Nanobody design against a bacterial aspartate racemase

Target, aspartate racemase (possibly a single domain of it): MKTIGLLGTAFTMEQAFYKGRLADRYGLDVIVPDAADRRQVHDIIYNELCLGKVAPESKAAYLKIVDQLRQRGAEGVILGCTEIGLLIDGSDTAVPLFDTARIHAAKAVDRALSAKVDA

Starting binder, a nanobody: QVQLVESGGGLVQAGDSLRLSCAASGRLFEDYEMGWFRQAPGKERERVASIMPSGGSADYADSVKGRFTISRDNAKRTLYLQMNTLKPEDTAVYYCAAFGEHGSFYWGQGTQVTVSS

Structure prediction before any mutation:
Amino acid sequence: MKTIGLLGTAFTMEQAFYKGRLADRYGLDVIVPDAADRRQVHDIIYNELCLGKVAPESKAAYLKIVDQLRQRGAEGVILGCTEIGLLIDGSDTAVPLFDTARIHAAKAVDRALSAKVDA
Amino acid sequence: QVQLVESGGGLVQAGDSLRLSCAASGRLFEDYEMGWFRQAPGKERERVASIMPSGGSADYADSVKGRFTISRDNAKRTLYLQMNTLKPEDTAVYYCAAFGEHGSFYWGQGTQVTVSS
Repeated sequence: MKTIGLLGTAFTMEQAFYKGRLADRYGLDVIVPDAADRRQVHDIIYNELCLGKVAPESKAAYLKIVDQLRQRGAEGVILGCTEIGLLIDGSDTAVPLFDTARIHAAKAVDRALSAKVDA
Repeated sequence: QVQLVESGGGLVQAGDSLRLSCAASGRLFEDYEMGWFRQAPGKERERVASIMPSGGSADYADSVKGRFTISRDNAKRTLYLQMNTLKPEDTAVYYCAAFGEHGSFYWGQGTQVTVSS
């Protein structure tokens, strides 16, 4: 079973149907940060990133959260908000990152995993 | 792609109330998180309030809590900001914003609110 992290707005990260659907159909486990970290991720998006503000403290906070998801078994992290890409990218972490411009790619990865399961 | 058009701005006096509206066009309005942001002269744009797609949960900047109320009418594809007990510090261009389908923010062009003492 593969574990994938998800970062985004609080609404995006807390949508239970997305997590349950992937777990039920593909054996995938989508994990999100704990409640305090989800709030921090959300607030940085709304107060900073959507306005084009890129702060070193917020970058450090995001990278810490990405590493915590990795420690919980995440093999990659979906960035559910393209503005997160202003803050972190693949050069900042060994954890594969899939930004929102690649949400179609993340869905394509899900389909590729489904095809392997079917085969 | 969503298009956002704000209205309802104007010149008011301290203590007055004002209601802003944001008309949205485009598909899947009901799937968008929505918010109001503002930019005062010489300052950076800041979040004022945001609201979930369902309208059930809202978030506010500390400076406006208890005075401003965000709401949405998904059937009319309209976002609102009720601004009570206005202060000169609330003077700004107010922007409607939406976040959804492509994982990025869409912005209106803004409406001016001026609060005189």

Residues are numbered sequentially along each chain, without an antibody numbering scheme. The site includes a helical face of the target carrying Y46, C50 and L51, which the binder covers with framework residues F37 and W107 and with CDR3 residue F105. Beside it, the binder's CDR1 and CDR2 meet target T9 and F11, while CDR3 runs past target C81, T82 and E83.

Every structure and binding effect described here comes from computational prediction, and none is measured. Each round tests one or two replacements on the incumbent, the best design up to that point.

Introduced into the binder in round 1, E33I+G103V gives a predicted affinity that is severely compromised. The variant has no reliable pose. In the incumbent, E33 of CDR1 hydrogen bonds to target T9 and Y46 and rests against F11, while G103 of CDR3 bonds to target T82 through its backbone. Isoleucine cannot make the glutamate's bonds, and valine restricts the backbone, so either could be responsible. The starting design stays.

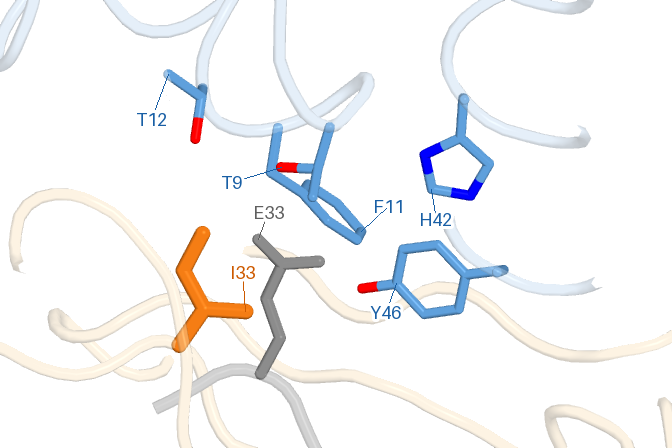
E33I near target T9, F11 and Y46, with the old side chain gray, the new one orange and target residues blue. The close-ups each come from a single predicted structure, whose polar contacts are dashed; only those that persist from model to model count as bonds in the text.

What D59N+S104Y does to predicted binding in round 2 is leave it about as is. In CDR2, D59 forms a salt bridge with target R39 but also sits near the like charge of target D43. Asparagine gives up both, which may roughly cancel. CDR3 position 104 only grazes target T82 and E83, as either serine or tyrosine. Neither replacement is kept.

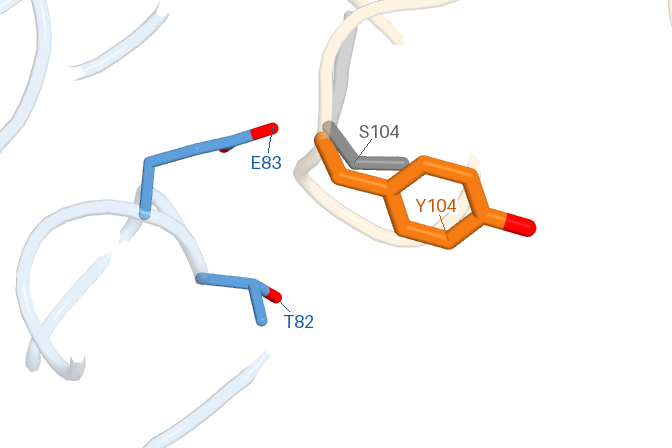
S104Y beside target T82 and E83.

With G100E+H102F in CDR3, the round 3 binder is predicted to hold the target more tightly. Position 100 makes no lasting contact before or after. H102 merely brushes target T82 and T100, whereas F102 settles against L6, T12, Y18, I78 and G80 and forms a backbone hydrogen bond with G80. Binder E101 and S104 also gain packing, on target T12 and T82 respectively. An aromatic ring filling a largely nonpolar recess is the likely explanation, although the replacements are not tested apart. Both enter the incumbent.

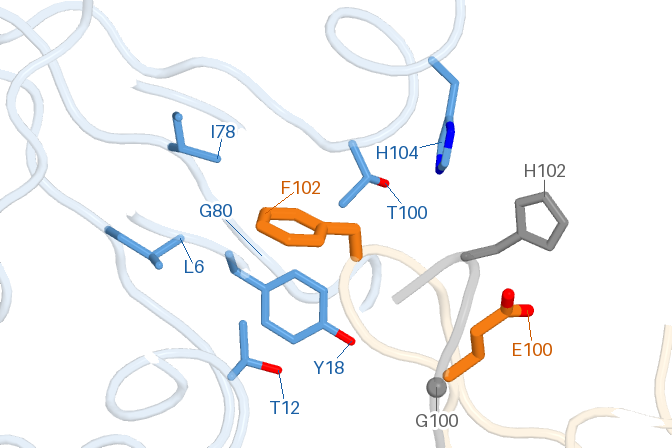
H102F and G100E, with the old binder laid onto the new pose, near target L6, T12, Y18, I78 and G80.

In round 4, G103V+F105M is predicted to weaken binding greatly. V103 keeps the backbone-to-backbone bond with target T82 but loses glycine's other bond to that residue. M105 still touches target Y46 and C50 but no longer reaches I45. Elsewhere, binder F102 loses target I78, S104 loses T82, and framework R45 loses a backbone bond to K53. These scattered losses suggest a less snug fit, with the two replacements' shares unknown. The pair is dropped.

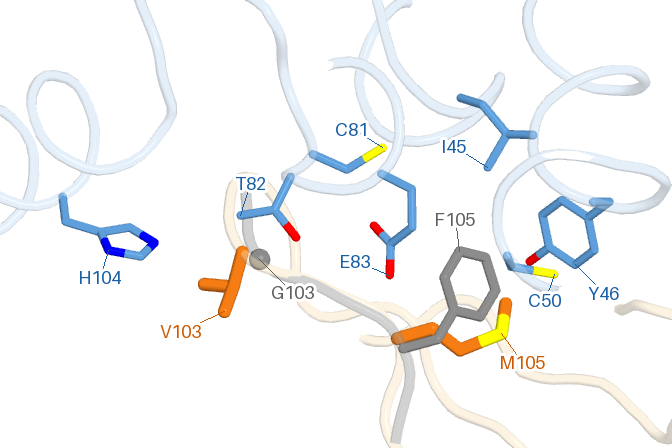
F105M and G103V among target I45, Y46, C50, T82 and E83.

Introduced in round 5, F102H+G103K leaves the predicted affinity compromised. Back as histidine, position 102 rests only on target T100, giving up the recess around L6 and I78 and the bond to G80. K103 retains the backbone bonds to target T82, although binder S104 and R45 lose the same contacts as in round 4. The emptied recess is the most visible cause, but the lysine may contribute. The incumbent stands.

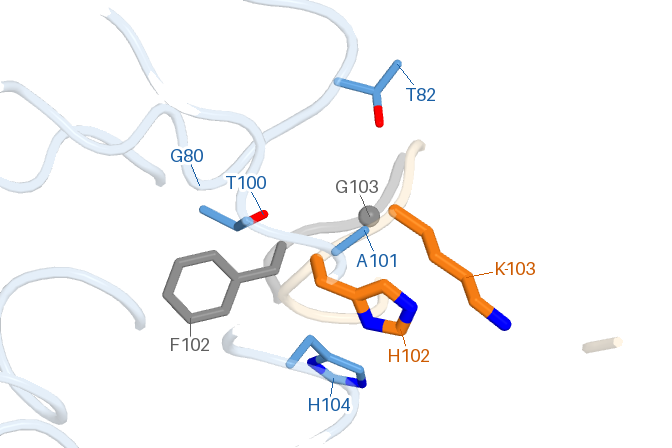
F102H and G103K, with the old binder laid onto the new pose, near target G80, T82, T100 and H104.

The modelled effect of M52N in round 6 is to leave binding essentially unchanged. M52 in CDR2 lies against target F11, and the shorter, polar asparagine has no stable contact. This methionine therefore appears to add little, perhaps because binder E33 and P53 also cover that ring. M52 is retained.

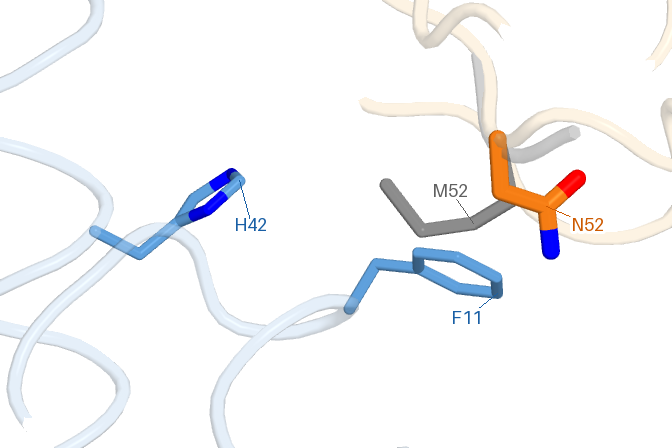
M52N near target F11 and H42.

Carrying E101P, the round 7 binder is expected to bind more tightly. E101 in CDR3 lies against target T12 and Y18 and hydrogen bonds to Y18. Proline exchanges these contacts for packing on F11, and binder S104 goes from simply touching target T82 to hydrogen bonding with it. Proline offers a nonpolar surface to the aromatic ring and may also stiffen the loop just ahead of F102, apparently outweighing the lost bond. P101 joins the incumbent.

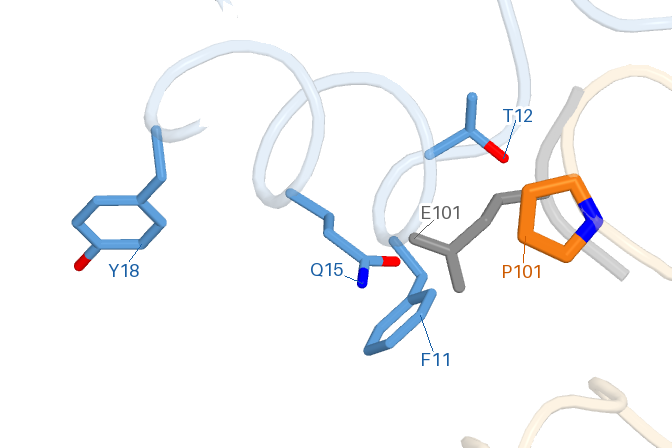
E101P beside target F11, T12, Q15 and Y18.

In round 8, the computation has P101E+F102G weakening binding. The restored glutamate touches target T12 in place of F11. G102 keeps the backbone bond to target G80 and adds one to T100, but has no side chain to replace the ring's packing on L6, T12, I78 and I103. Binder S104 and R45 also lose their bonds to target T82 and K53. Undoing the proline probably accounts for some of the loss, and the vacant recess plausibly adds to it. Neither replacement is adopted.

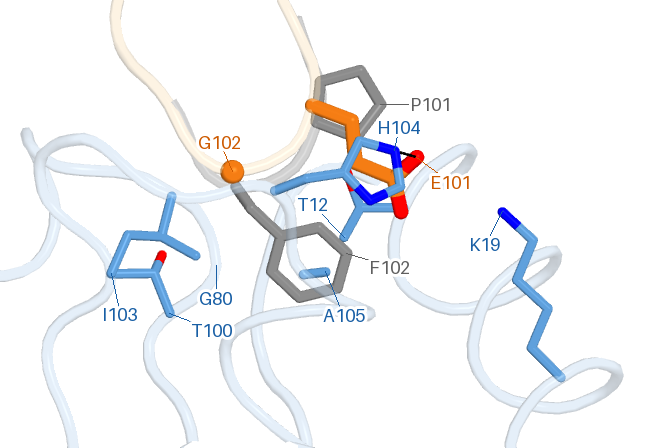
F102G and P101E near target T12, G80, T100, I103 and H104.

Introduced in round 9, E33L+F102D gives a sharply reduced predicted affinity. No dependable pose emerges, so only the old contacts can guide interpretation. Leucine cannot hydrogen bond to target T9 and Y46, and aspartate would bring a charge to the nonpolar side chains of target L6, I78 and I103. Either change could be enough, and both are discarded.

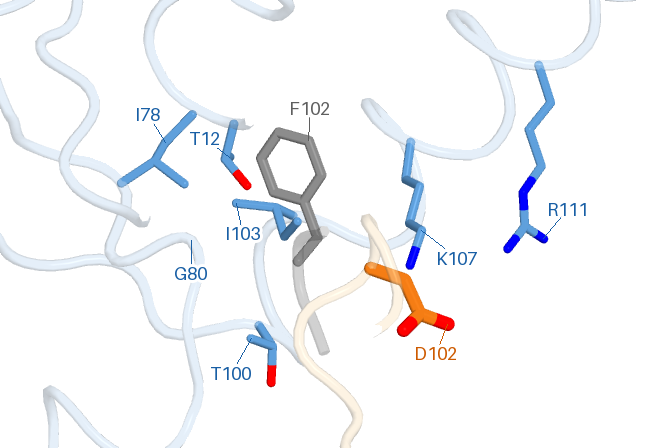
F102D, with the variant laid onto the earlier design's pose, near target T12, I78, G80 and I103.

What E33L+S104Y does to modelled binding in round 10 is weaken it drastically. Again the binder cannot be placed with confidence. The replacements remove the side chains that hydrogen bond to target T9 and Y46 (E33) and to T82 (S104). Tyrosine at 104 is tolerated in round 2, which points toward position 33, though that earlier test precedes the changes to CDR3. The incumbent is unchanged.

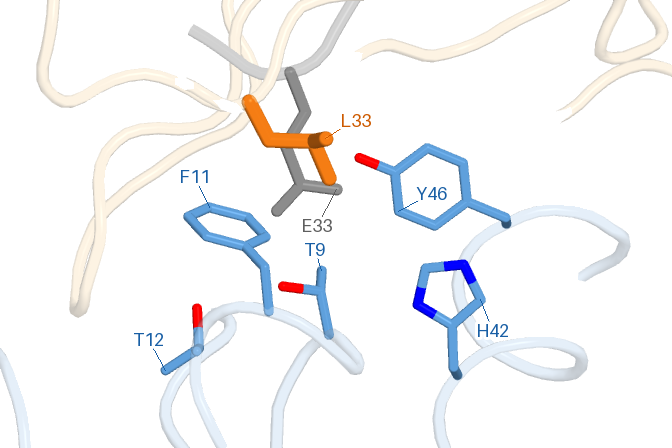
E33L near target T9, F11 and Y46.

With E33Y+F99Y, the round 11 binder is predicted to hold the target far more loosely. Its pose is too uncertain to read contacts from. Tyrosine at 33 can hydrogen bond, but it is bulky and uncharged and may not fit where glutamate links target T9 and Y46. F99 in CDR3 lies against target T9 and C81, where an added hydroxyl could also be awkward. The effects cannot be separated, and neither replacement is kept.

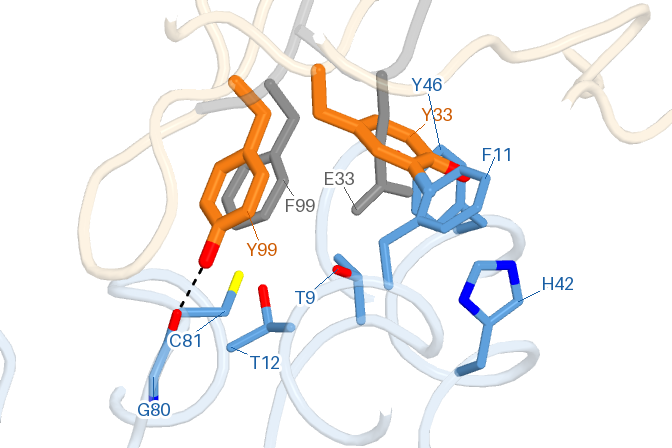
E33Y and F99Y among target T9, F11, Y46, G80 and C81.

In round 12, F105L alone is predicted to weaken binding. F105 spans target I45, Y46, C50 and E83 and makes a backbone hydrogen bond to E83, whereas leucine touches only C50. Binder F99 shifts from target T9 and C81 to Y46, R45 loses its bond to K53, and framework R47 comes near the like charge of target R39. A new bond from binder E33 to the backbone of target F11 does not compensate. Leucine seems too small to fill this space, and F105 stays.

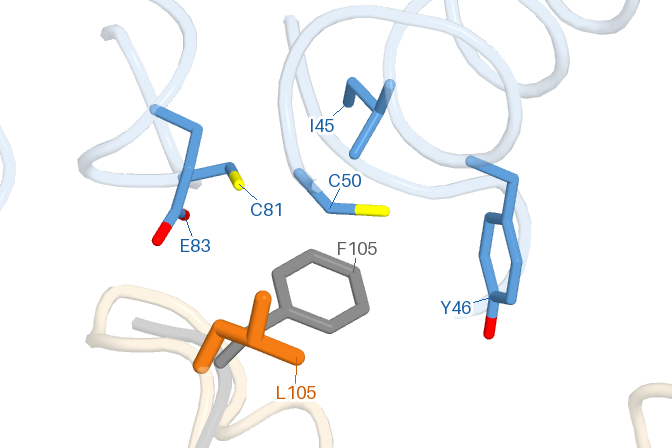
F105L among target I45, Y46, C50, C81 and E83.

Introduced in round 13, G56N gives a predicted affinity that is about conserved. This CDR2 position has no persistent contact with the target as either glycine or asparagine, so the new amide has no evident partner. The incumbent keeps G56.

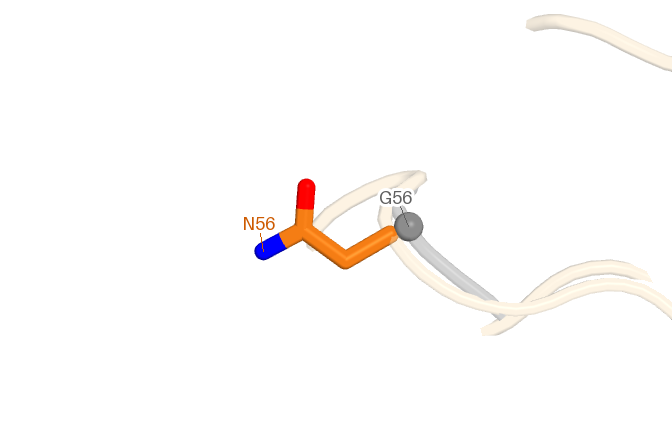
G56N, with no target residue close enough to be drawn.

The expected effect of E33V in round 14 is to weaken binding severely. As with every other replacement tried at 33, no trustworthy pose results, and this time there is no second change to blame. Valine is short and nonpolar and cannot reproduce the hydrogen bonds to target T9 and Y46. The glutamate thus appears to anchor the interface, and its loss could by itself explain rounds 1, 9, 10 and 11. E33 remains.

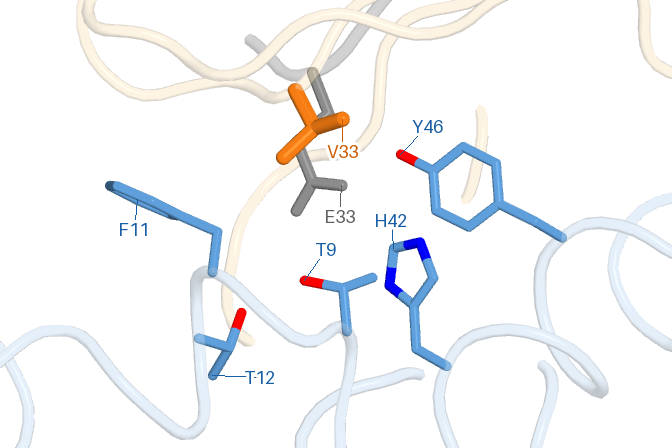
E33V near target T9, F11 and Y46.

Carrying F29S+F99I, the round 15 binder is modelled to bind more tightly. Position 29 in CDR1 makes no sustained target contact in either form. I99 keeps the phenylalanine's contact with target C81 but lets go of T9, and binder D31 newly rests on target F11. The contacts do not clearly explain the gain. A smaller side chain at 99 or a relaxed CDR1 might improve the fit, but neither replacement is tested alone. Both are carried forward.

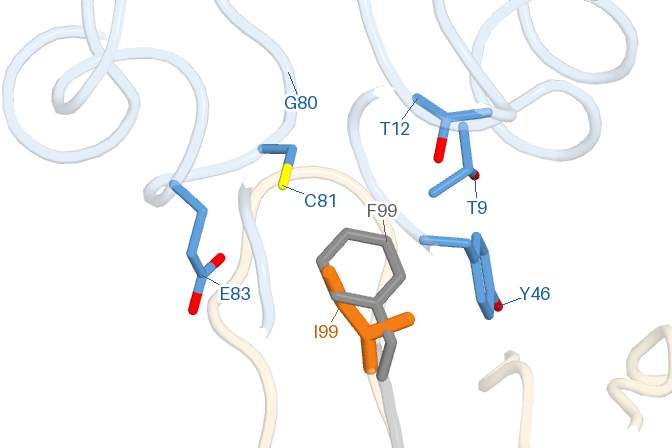
F99I near target T9, Y46, G80 and C81.

In round 16, M52Q+F105Y is predicted to weaken binding. Q52 lies on target F11 as methionine does, and Y105 preserves the packing on target I45, Y46, C50 and E83 along with the backbone bond to E83. The contacts therefore offer no explanation. Since position 52 tolerates asparagine, a poorly accommodated tyrosine hydroxyl is the likelier cause, though this is not isolated. The pair is set aside.

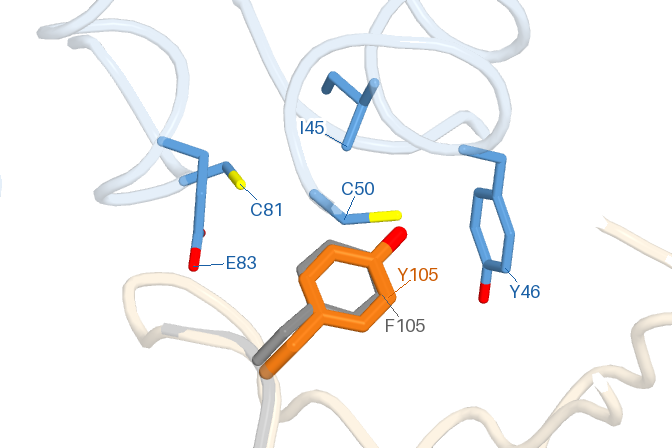
F105Y among target I45, Y46, C50, C81 and E83.

Introduced in round 17, D59N+S104T leaves the predicted affinity much the same. N59 again gives up the salt bridge to target R39. T104 exchanges serine's hydrogen bond to target T82 for packing on T82 and a bond to E83. Together with round 2, this suggests some latitude at both positions. The incumbent is retained.

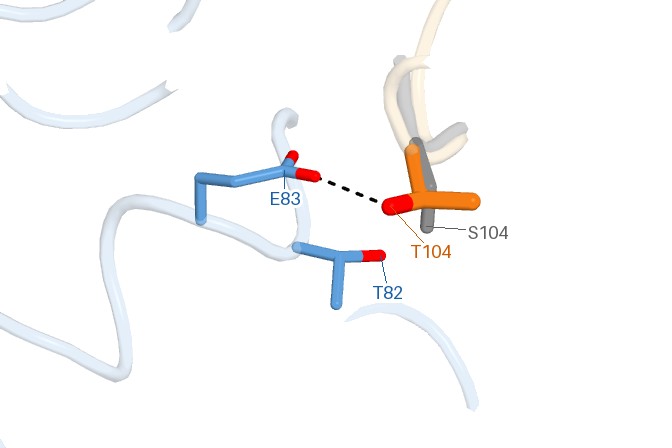
S104T beside target T82 and E83.

The best design overall is the round 15 incumbent, which carries F29S+F99I+G100E+E101P+H102F. It has a confidently modelled interface and is predicted to bind far better than the starting nanobody.

Final sequence: QVQLVESGGGLVQAGDSLRLSCAASGRLSEDYEMGWFRQAPGKERERVASIMPSGGSADYADSVKGRFTISRDNAKRTLYLQMNTLKPEDTAVYYCAAIEPFGSFYWGQGTQVTVSS

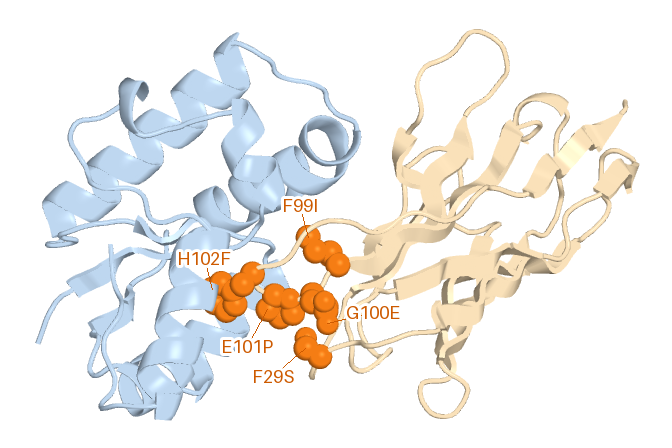
The whole final complex, with the target pale blue, the binder pale orange and side chains that differ from the start as orange spheres.

For this target, the predictions favor a binder with glutamate at 33, hydrogen bonded to target T9 and Y46, and a phenylalanine at each of two CDR3 positions. Binder F102 fills the recess at target L6, T12 and I78, and F105 covers target I45, Y46 and C50. Proline at 101 is preferred to glutamate next to target F11. Glycine is the safest choice at 103, where the backbone bonds to target T82, although its replacements are only tested in pairs. Isoleucine at 99 is favored together with S29, and E100 accompanies F102 without a demonstrated role of its own.

Binder F37 and W107 provide nonpolar cover for target C50 and L51, and binder E44 and R47 pair with target K53 and D43, but these framework positions are untested. Binder positions 52, 56, 59 and 104 look more forgiving. The predictions argue most strongly against nonpolar or aromatic replacements for E33. They also disfavor leucine at 105 and, on the evidence of paired replacements, methionine or tyrosine there, histidine, glycine or aspartate at 102, and valine or lysine at 103.